# A nanobody against a bacterial cupin

The surface this nanobody covers on its target, a bacterial cupin, combines a patch of β-strands with the loops beside it. The strands offer a mixture of hydrophobic and charged side chains, while the loops add polar groups, a histidine and a tryptophan.

Target sequence: MAKLVDQPAQIKTTDHKIINEFIGRANSKTSSVSIALLESPVGWKEPGQVPGFAEYSVVLEGILHVETKTGSFDVNAGQAIIVEKDEWVRYSTPKKWTKYLAVCIPAFSPDKVYQDE

Starting nanobody: QVQLQESGGGLVQPGGSLRLSCAASGTILSENVNGWYRQAPGKERELVASINIDGDAAYAESVEGRFTISRDNVKNTLYLQMNSLKPEDTAMYYCRDGGTLSWGQGTQVTVSS

Backbone model:
């Protein structure tokens, strides 16, 4: 049976990032996967993290910078990146305002993320 | 139904000032991150000013010190005060509420001598 998700849940942030979760724990009460649309301002950077979920990001506009233990990537519009669970990663948008779709398996949860300082 | 109505654009000389307004209905601006974006012909859209739910503002480097974002929670209206305008500020300006995915029609700002 199909279920229409009429609108996303806007996830409250204390920075200037906009997060609209279509599917996941906050909106559809889905735990197997989350799908969110994110908009990050120029200069946004989060701490390094070791997530307990795999994250698949598709960049729609801008450039998502992704740092790993073995190197880094600039993920341009029209490109995607796979970050497996339990891998250290640090995301940022140093060059451009960036809009991207993030898919987490299992669904994103703050308690499944170990962050640096 | 969410509506965002931008106004206050126009033609202005370099060094001049304009104040943009964005009246909102169907959403409560103070419950989300809000922002002003601009897009010049042939260029990518850019965020120029943002205000979070706590009322803290952030600016693109190109406009910092010249532009001021503010929000009137009683009127449910977002503002952008633009001072010391330059030709490179010429663009269509859009307001955005973080709870909506669509863009409005915007208001044109043209800076020329």
């Amino acid at each position: 049976m199909a279920k229409l998700v009429d609108q996303p849940a806007q996830i409250k942030t204390t920075d200037h990032k906009i997060i609209n979760e279509f599917i996941g724990r906050a909106n559809s009460k889905t735990s197997s996967v989350s799908i969110a649309l994110l908009e990050s301002p120029v200069g946004w950077k989060e701490p390094g993290q070791v997530p307990g979920f795999a994250e698949y990001s598709v960049v729609l506009e801008g450039i998502l910078h992704v740092e790993t233990k073995t190197g880094s990537f600039d993920v341009n519009a029209g490109q995607a990146i796979i970050v497996e669970k339990d891998e250290w990663v640090r995301y940022s948008t140093p060059k451009k305002w960036t809009k991207y779709l993030a898919v987490c398996i299992p669904a994103f949860s703050p308690d499944k993320v170990y962050q640096d300082e | 139904q969410v509506q965002l109505q931008e106004s206050g654009g126009g033609l202005v000389q370099p060094g001049g000032s304009l104040r943009l307004s964005c009246a909102a209905s169907g959403t409560i601006l103070s419950e989300n991150v809000n922002g002003w974006y601009r897009q010049a012909p042939g260029k990518e859209r850019e965020l120029v000013a943002s205000i979070n739910i706590d009322g803290d503002a952030a600016y693109a480097e190109s406009v910092e010190g010249r532009f001021t974002i503010s929000r009137d929670n009683v009127k449910n209206t977002l503002y952008l005060q633009m001072n010391s305008l330059k030709p490179e500020d010429t663009a269509m300006y859009y307001c955005r509420d973080g709870g909506t995915l669509s863009w409005g029609q915007g208001t044109q700002v043209t800076v020329s001598s």

Residues are numbered sequentially along each chain, not by an antibody scheme. All structures and effects on binding here come from computation rather than experiment. Each candidate is compared with the parent sequence, the best design up to that point.

## S50E + G98S

The binder's Ser50, in CDR2, rests against target His16 and hydrogen-bonds to it, while Gly98 in CDR3 bonds through its backbone to target Asn20. Mutating both ranks far worse, and no reliable binding arrangement emerges. Both side chains grow, so crowding is plausible, but either could be responsible.

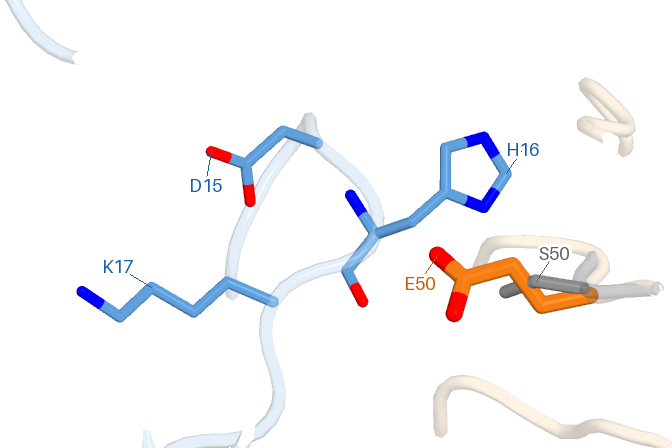
S50E laid onto the earlier design's pose near target Asp15, His16 and Lys17, with the old side chain gray, the new one orange and target residues blue. Throughout, dashed lines are the polar contacts of just the one model drawn; the text follows the consensus of the predictions, so the two can differ.

## S50L

Here leucine alone replaces the serine that bonds to target His16. The candidate scores far below the parent sequence and cannot be placed with confidence. Leucine has no hydroxyl to offer the histidine and is probably too bulky for the space.

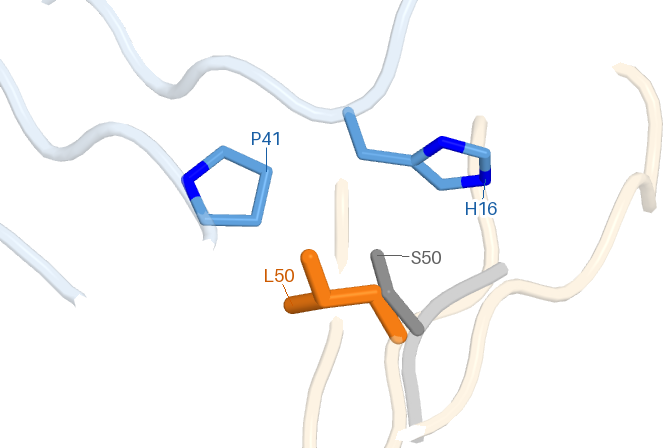
S50L beside target His16 and Pro41.

## A58L

Binder Ala58, in CDR2, also lies against target His16. With leucine there, the modelled interface improves, and this becomes the parent sequence. Leu58 keeps His16 and reaches target Pro41, probably burying more nonpolar surface. The gain comes despite the loss of a salt bridge from framework Arg45 to target Glu61.

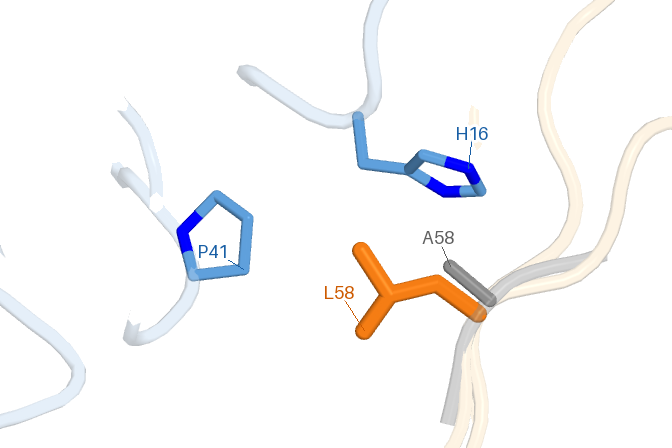
A58L with target His16 and Pro41.

## R96H

Arg96 in the binder's CDR3 forms a salt bridge with target Glu39. The histidine candidate ranks worse. His96 makes a hydrogen bond to Glu39, but this shorter, mostly neutral residue is likely a weaker partner for a carboxylate. Elsewhere, binder Tyr37 gains a hydrogen bond to target Trp97, and binder Leu101 trades target Phe22 for Leu37.

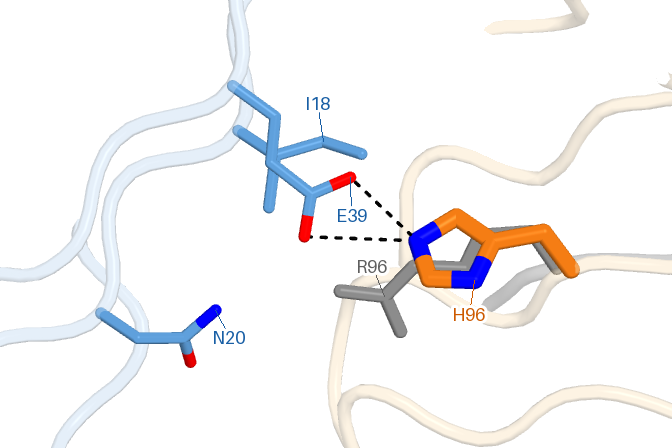
R96H among target Ile18, Asn20 and Glu39.

## G99N

Gly99 in CDR3 only grazes target Gln10. Asparagine leaves the ranking essentially unchanged and is not kept. It grazes Gln10 too, suggesting room for a side chain but no good partner for this amide.

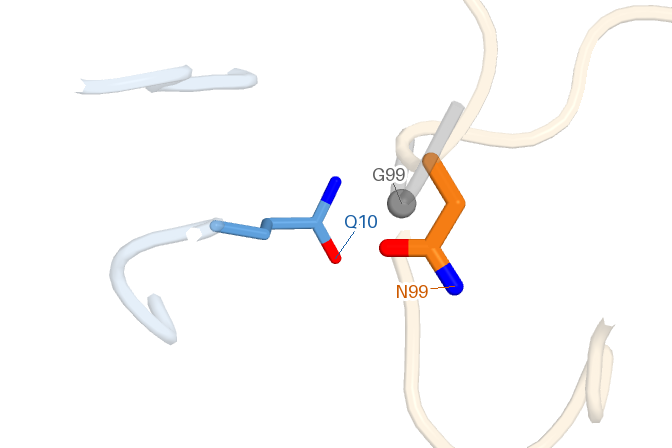
G99N next to target Gln10.

## V33S

Val33 in CDR1 nestles against target His16 and Ile18. On mutation to serine, the modelled interface deteriorates, even though binder Tyr37 gains a hydrogen bond to target Trp97. Ser33 merely brushes target Thr13, His16, Lys17 and Ile18, so the likely cost is lost hydrophobic packing.

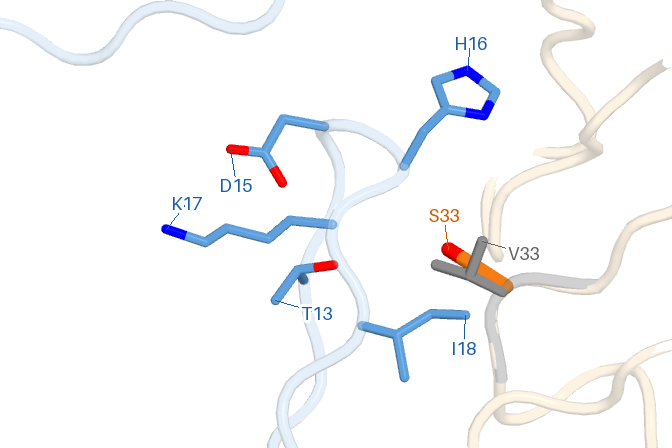
V33S with target Thr13, Asp15, His16, Lys17 and Ile18.

## E31R + L58W

Glu31 in CDR1 makes a backbone hydrogen bond to target Lys12, and binder Leu58 covers target His16 and Pro41. The double mutant scores below the parent sequence. Trp58 keeps both contacts and adds target Val42, and the backbone of binder Gly99 bonds to target Gln10, but Arg31 finds no lasting partner. A positive charge near Lys12 may be unfavorable, though the two mutations cannot be separated.

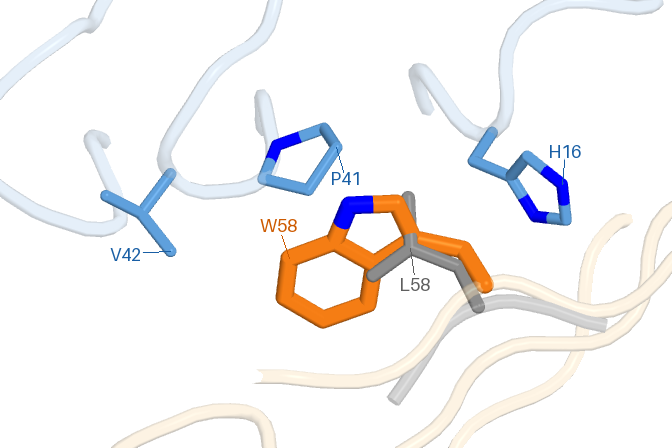
L58W against target His16, Pro41 and Val42.

## G98T

This candidate changes only binder Gly98, whose backbone bonds to target Asn20. It ranks far worse, with no dependable model of the complex. Threonine may obstruct the close approach that glycine allows, or disfavor the backbone shape the loop needs.

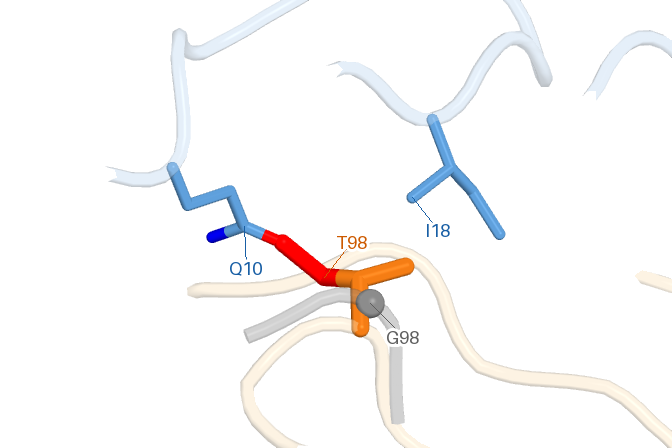
G98T near target Gln10 and Ile18.

## N52T

Asn52 in CDR2 bonds to the backbone of target Thr14 and leans on His16. Threonine scores about level with the parent sequence, so asparagine stays. Thr52 sits against target Asp15 and His16, while binder Asp56 gains a hydrogen bond to His16, perhaps offsetting the bond lost.

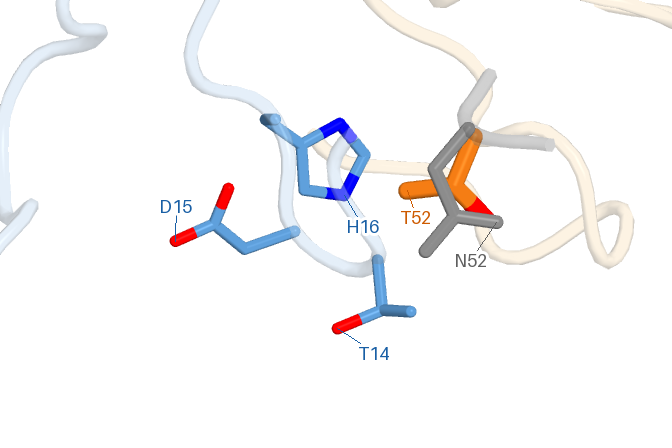
N52T alongside target Thr14, Asp15 and His16.

## E31P + L58P

Prolines replace binder Glu31, with its backbone bond to target Lys12, and Leu58, which meets target His16 and Pro41. The result falls far below the parent sequence, and its docking is uncertain. Proline restricts the backbone and lacks an amide hydrogen, so either mutation could distort its CDR.

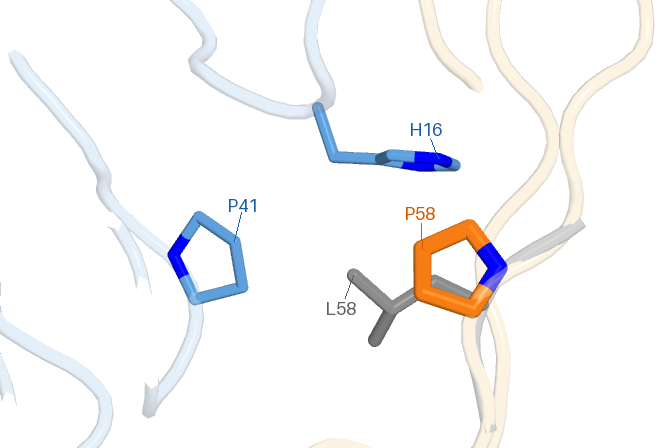
L58P laid onto the earlier design's pose by target His16 and Pro41.

## V33L

Binder Val33, against target His16 and Ile18, now becomes a larger hydrophobic residue. The modelled interface deteriorates. Leu33 retains both partners, and the backbone of binder Gly98 gains a bond to target Gln10, but binder Ser50 and Asn52 lose their packing against His16. The extra bulk seems to disturb the fit around the histidine.

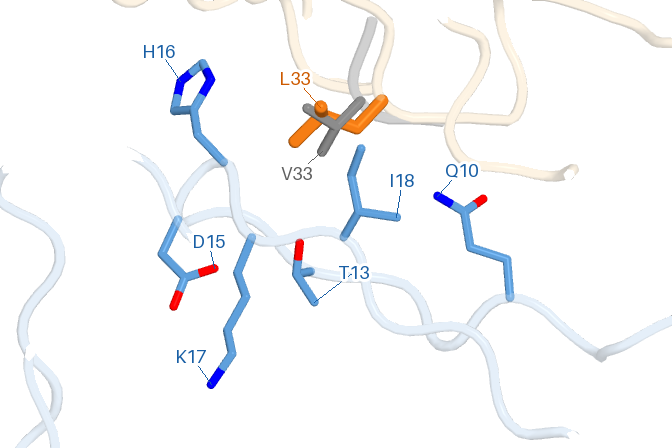
V33L amid target Gln10, Thr13, Asp15, His16, Lys17 and Ile18.

## N52S + G98R

These mutations affect binder Asn52, which contacts target Thr14 and His16, and Gly98, bonded to target Asn20. The candidate ranks far worse and yields no trustworthy complex. Arg98 is the likelier cause, since position 52 tolerates threonine and position 98 does not, but neither mutation is tested alone.

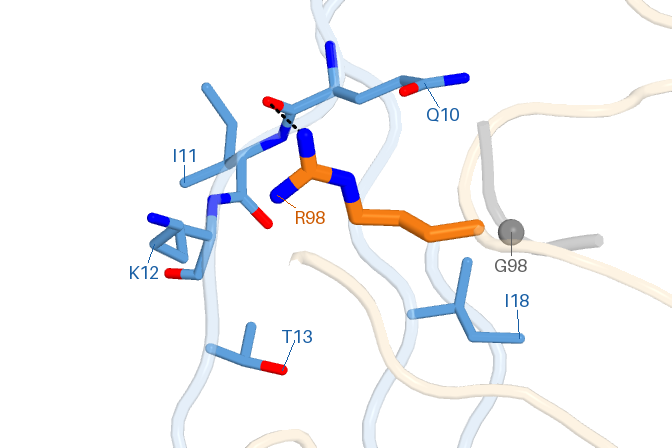
G98R with target Gln10, Ile11, Lys12, Thr13 and Ile18.

## D54Y + G99A

Asp54 in CDR2 has only a glancing contact with target Thr14, as binder Gly99 does with target Gln10. This pair ranks better and joins Leu58 in the parent sequence. Tyr54 lies properly against Thr14, while Ala99 skims target Gln10 and Asn20. The ring may add buried surface and the alanine may steady CDR3, but their shares are unknown.

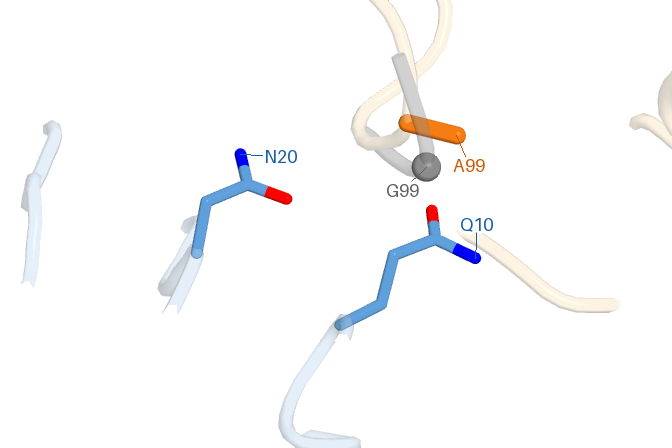
G99A near target Gln10 and Asn20.

## A57T

Ala57 in CDR2 sits at the fringe of target His16. Threonine makes no appreciable difference, and the parent sequence stands. The contact remains marginal, which fits a position at the edge of the interface.

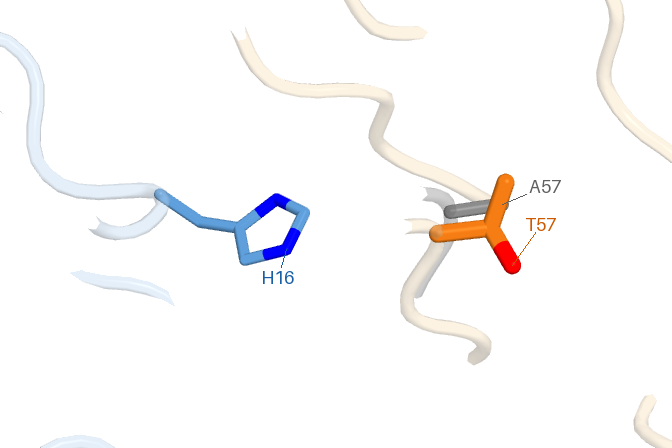
A57T beside target His16.

## S50T

This mutation adds a methyl group to binder Ser50, the hydrogen-bond partner of target His16. The candidate scores below the parent sequence. Thr50 preserves both the bond and the packing, so the contacts do not explain the drop. Together with the leucine result, it suggests a tight space.

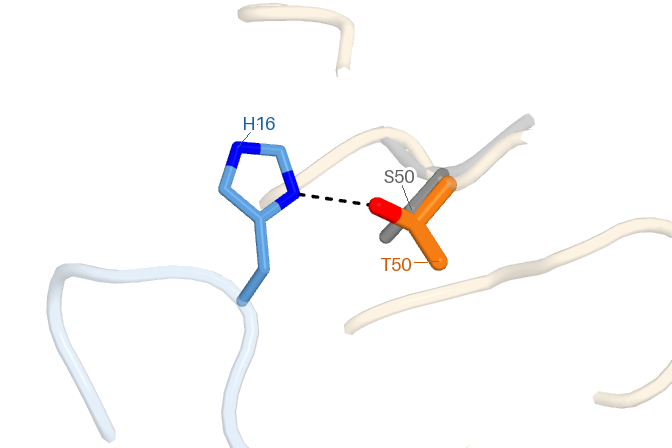
S50T against target His16.

## L58V + R96Y

Binder Leu58 spans target His16 and Pro41, and Arg96 pairs with target Glu39. Changing both ranks far worse, leaving the binder's position unresolved. Valine has less reach and tyrosine cannot form the salt bridge, so either or both may contribute.

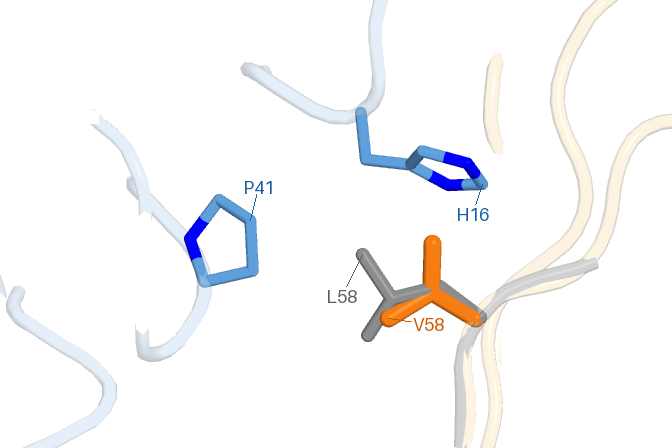
L58V laid onto the earlier design's pose near target His16 and Pro41.

## N32H + A57T

Asn32 in CDR1 hydrogen-bonds to target Gln10 and Lys12 and rests on Gln10, while binder Ala57 just reaches target His16. The modelled interface improves, and both mutations enter the parent sequence. His32 lies against Gln10 without the hydrogen bonds, and Thr57 stays peripheral. Since A57T alone is neutral on the same background, the gain probably comes from His32, although the contacts do not show why.

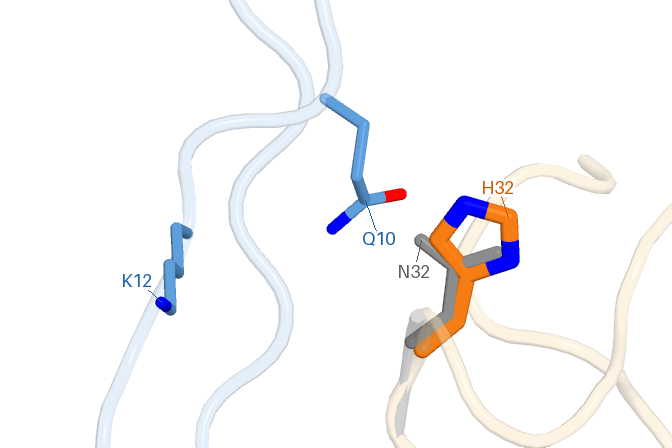
N32H with target Gln10 and Lys12.

## L58Q

Glutamine, similar in size but polar, replaces binder Leu58 against target His16 and Pro41. It ranks worse. Gln58 holds His16 but loses Pro41, supporting the idea that leucine earns its advantage over alanine by covering the proline.

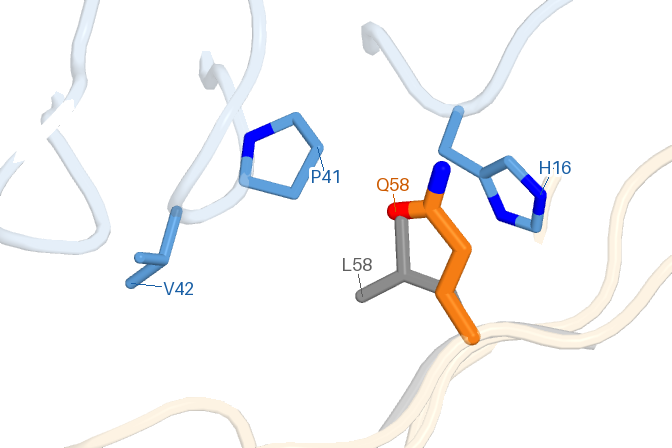
L58Q near target His16, Pro41 and Val42.

## L58A + G98R

Binder Leu58, on target His16 and Pro41, reverts to alanine, and arginine replaces Gly98 at its backbone contact with target Asn20. The candidate scores far below the parent sequence, with no convincing placement on the target. The starting design docks with Ala58, so Arg98 is the main suspect.

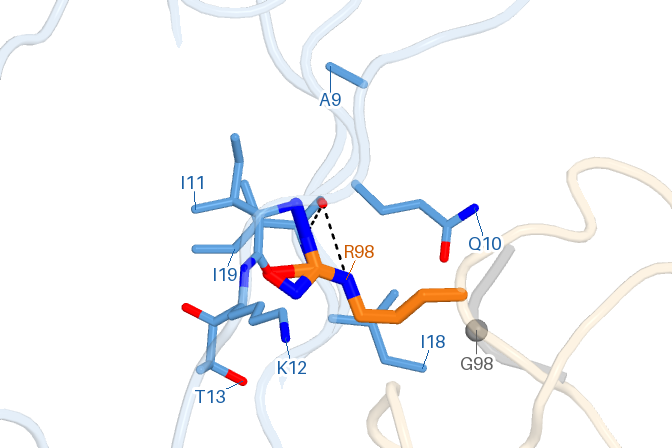
G98R among target Ala9, Gln10, Ile11, Lys12, Thr13, Ile18 and Ile19.

## The resulting design

The best design carries N32H + D54Y + A57T + A58L + G99A. It ranks far better than the starting nanobody, and its interface is predicted with confidence.

Final nanobody: QVQLQESGGGLVQPGGSLRLSCAASGTILSEHVNGWYRQAPGKERELVASINIYGDTLYAESVEGRFTISRDNVKNTLYLQMNSLKPEDTAMYYCRDGATLSWGQGTQVTVSS

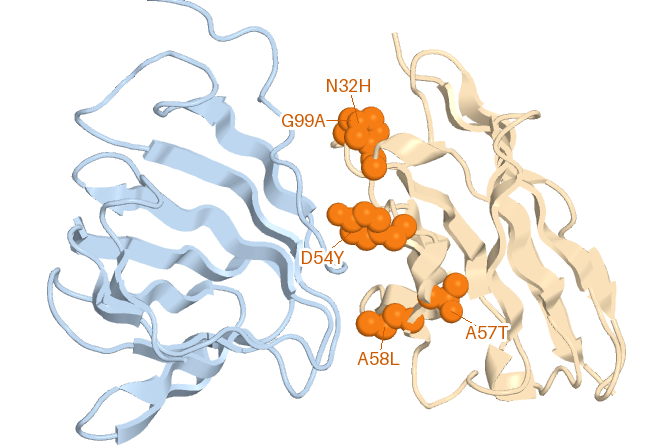
The whole final complex, with the target pale blue, the binder pale orange and side chains that differ from the start as orange spheres.

## What this target wants

The predictions favor a close fit around target His16, supplied by binder Val33, Ser50, Asn52 and Leu58. Position 33 prefers a compact hydrophobic residue that also meets target Ile18, and position 50 the small hydroxyl side chain of serine. Position 58 benefits from a nonpolar side chain long enough to reach target Pro41, whereas position 52 accepts asparagine or threonine.

On the strands, the models favor binder Arg96 opposite target Glu39 and Gly98 against target Asn20. Binder Leu101 covers target Pro8, Asn20 and Phe22. In the framework, Tyr37 and Leu47 meet target Trp97, and Glu44 pairs with target Lys96, though none of these four binder residues is varied.

Along the target's N-terminal loop, rings at binder positions 32 and 54 lie against Gln10 and Thr14, each arriving in a favorable pair of mutations. Binder positions 57 and 99 tolerate the modest changes tried.

The predictions argue against enlarging binder position 50, changing the size of 33, putting a polar residue at 58, removing the charge at 96 or introducing prolines at 31 and 58 together. Above all they favor keeping Gly98, since every candidate with a side chain there ranks far worse.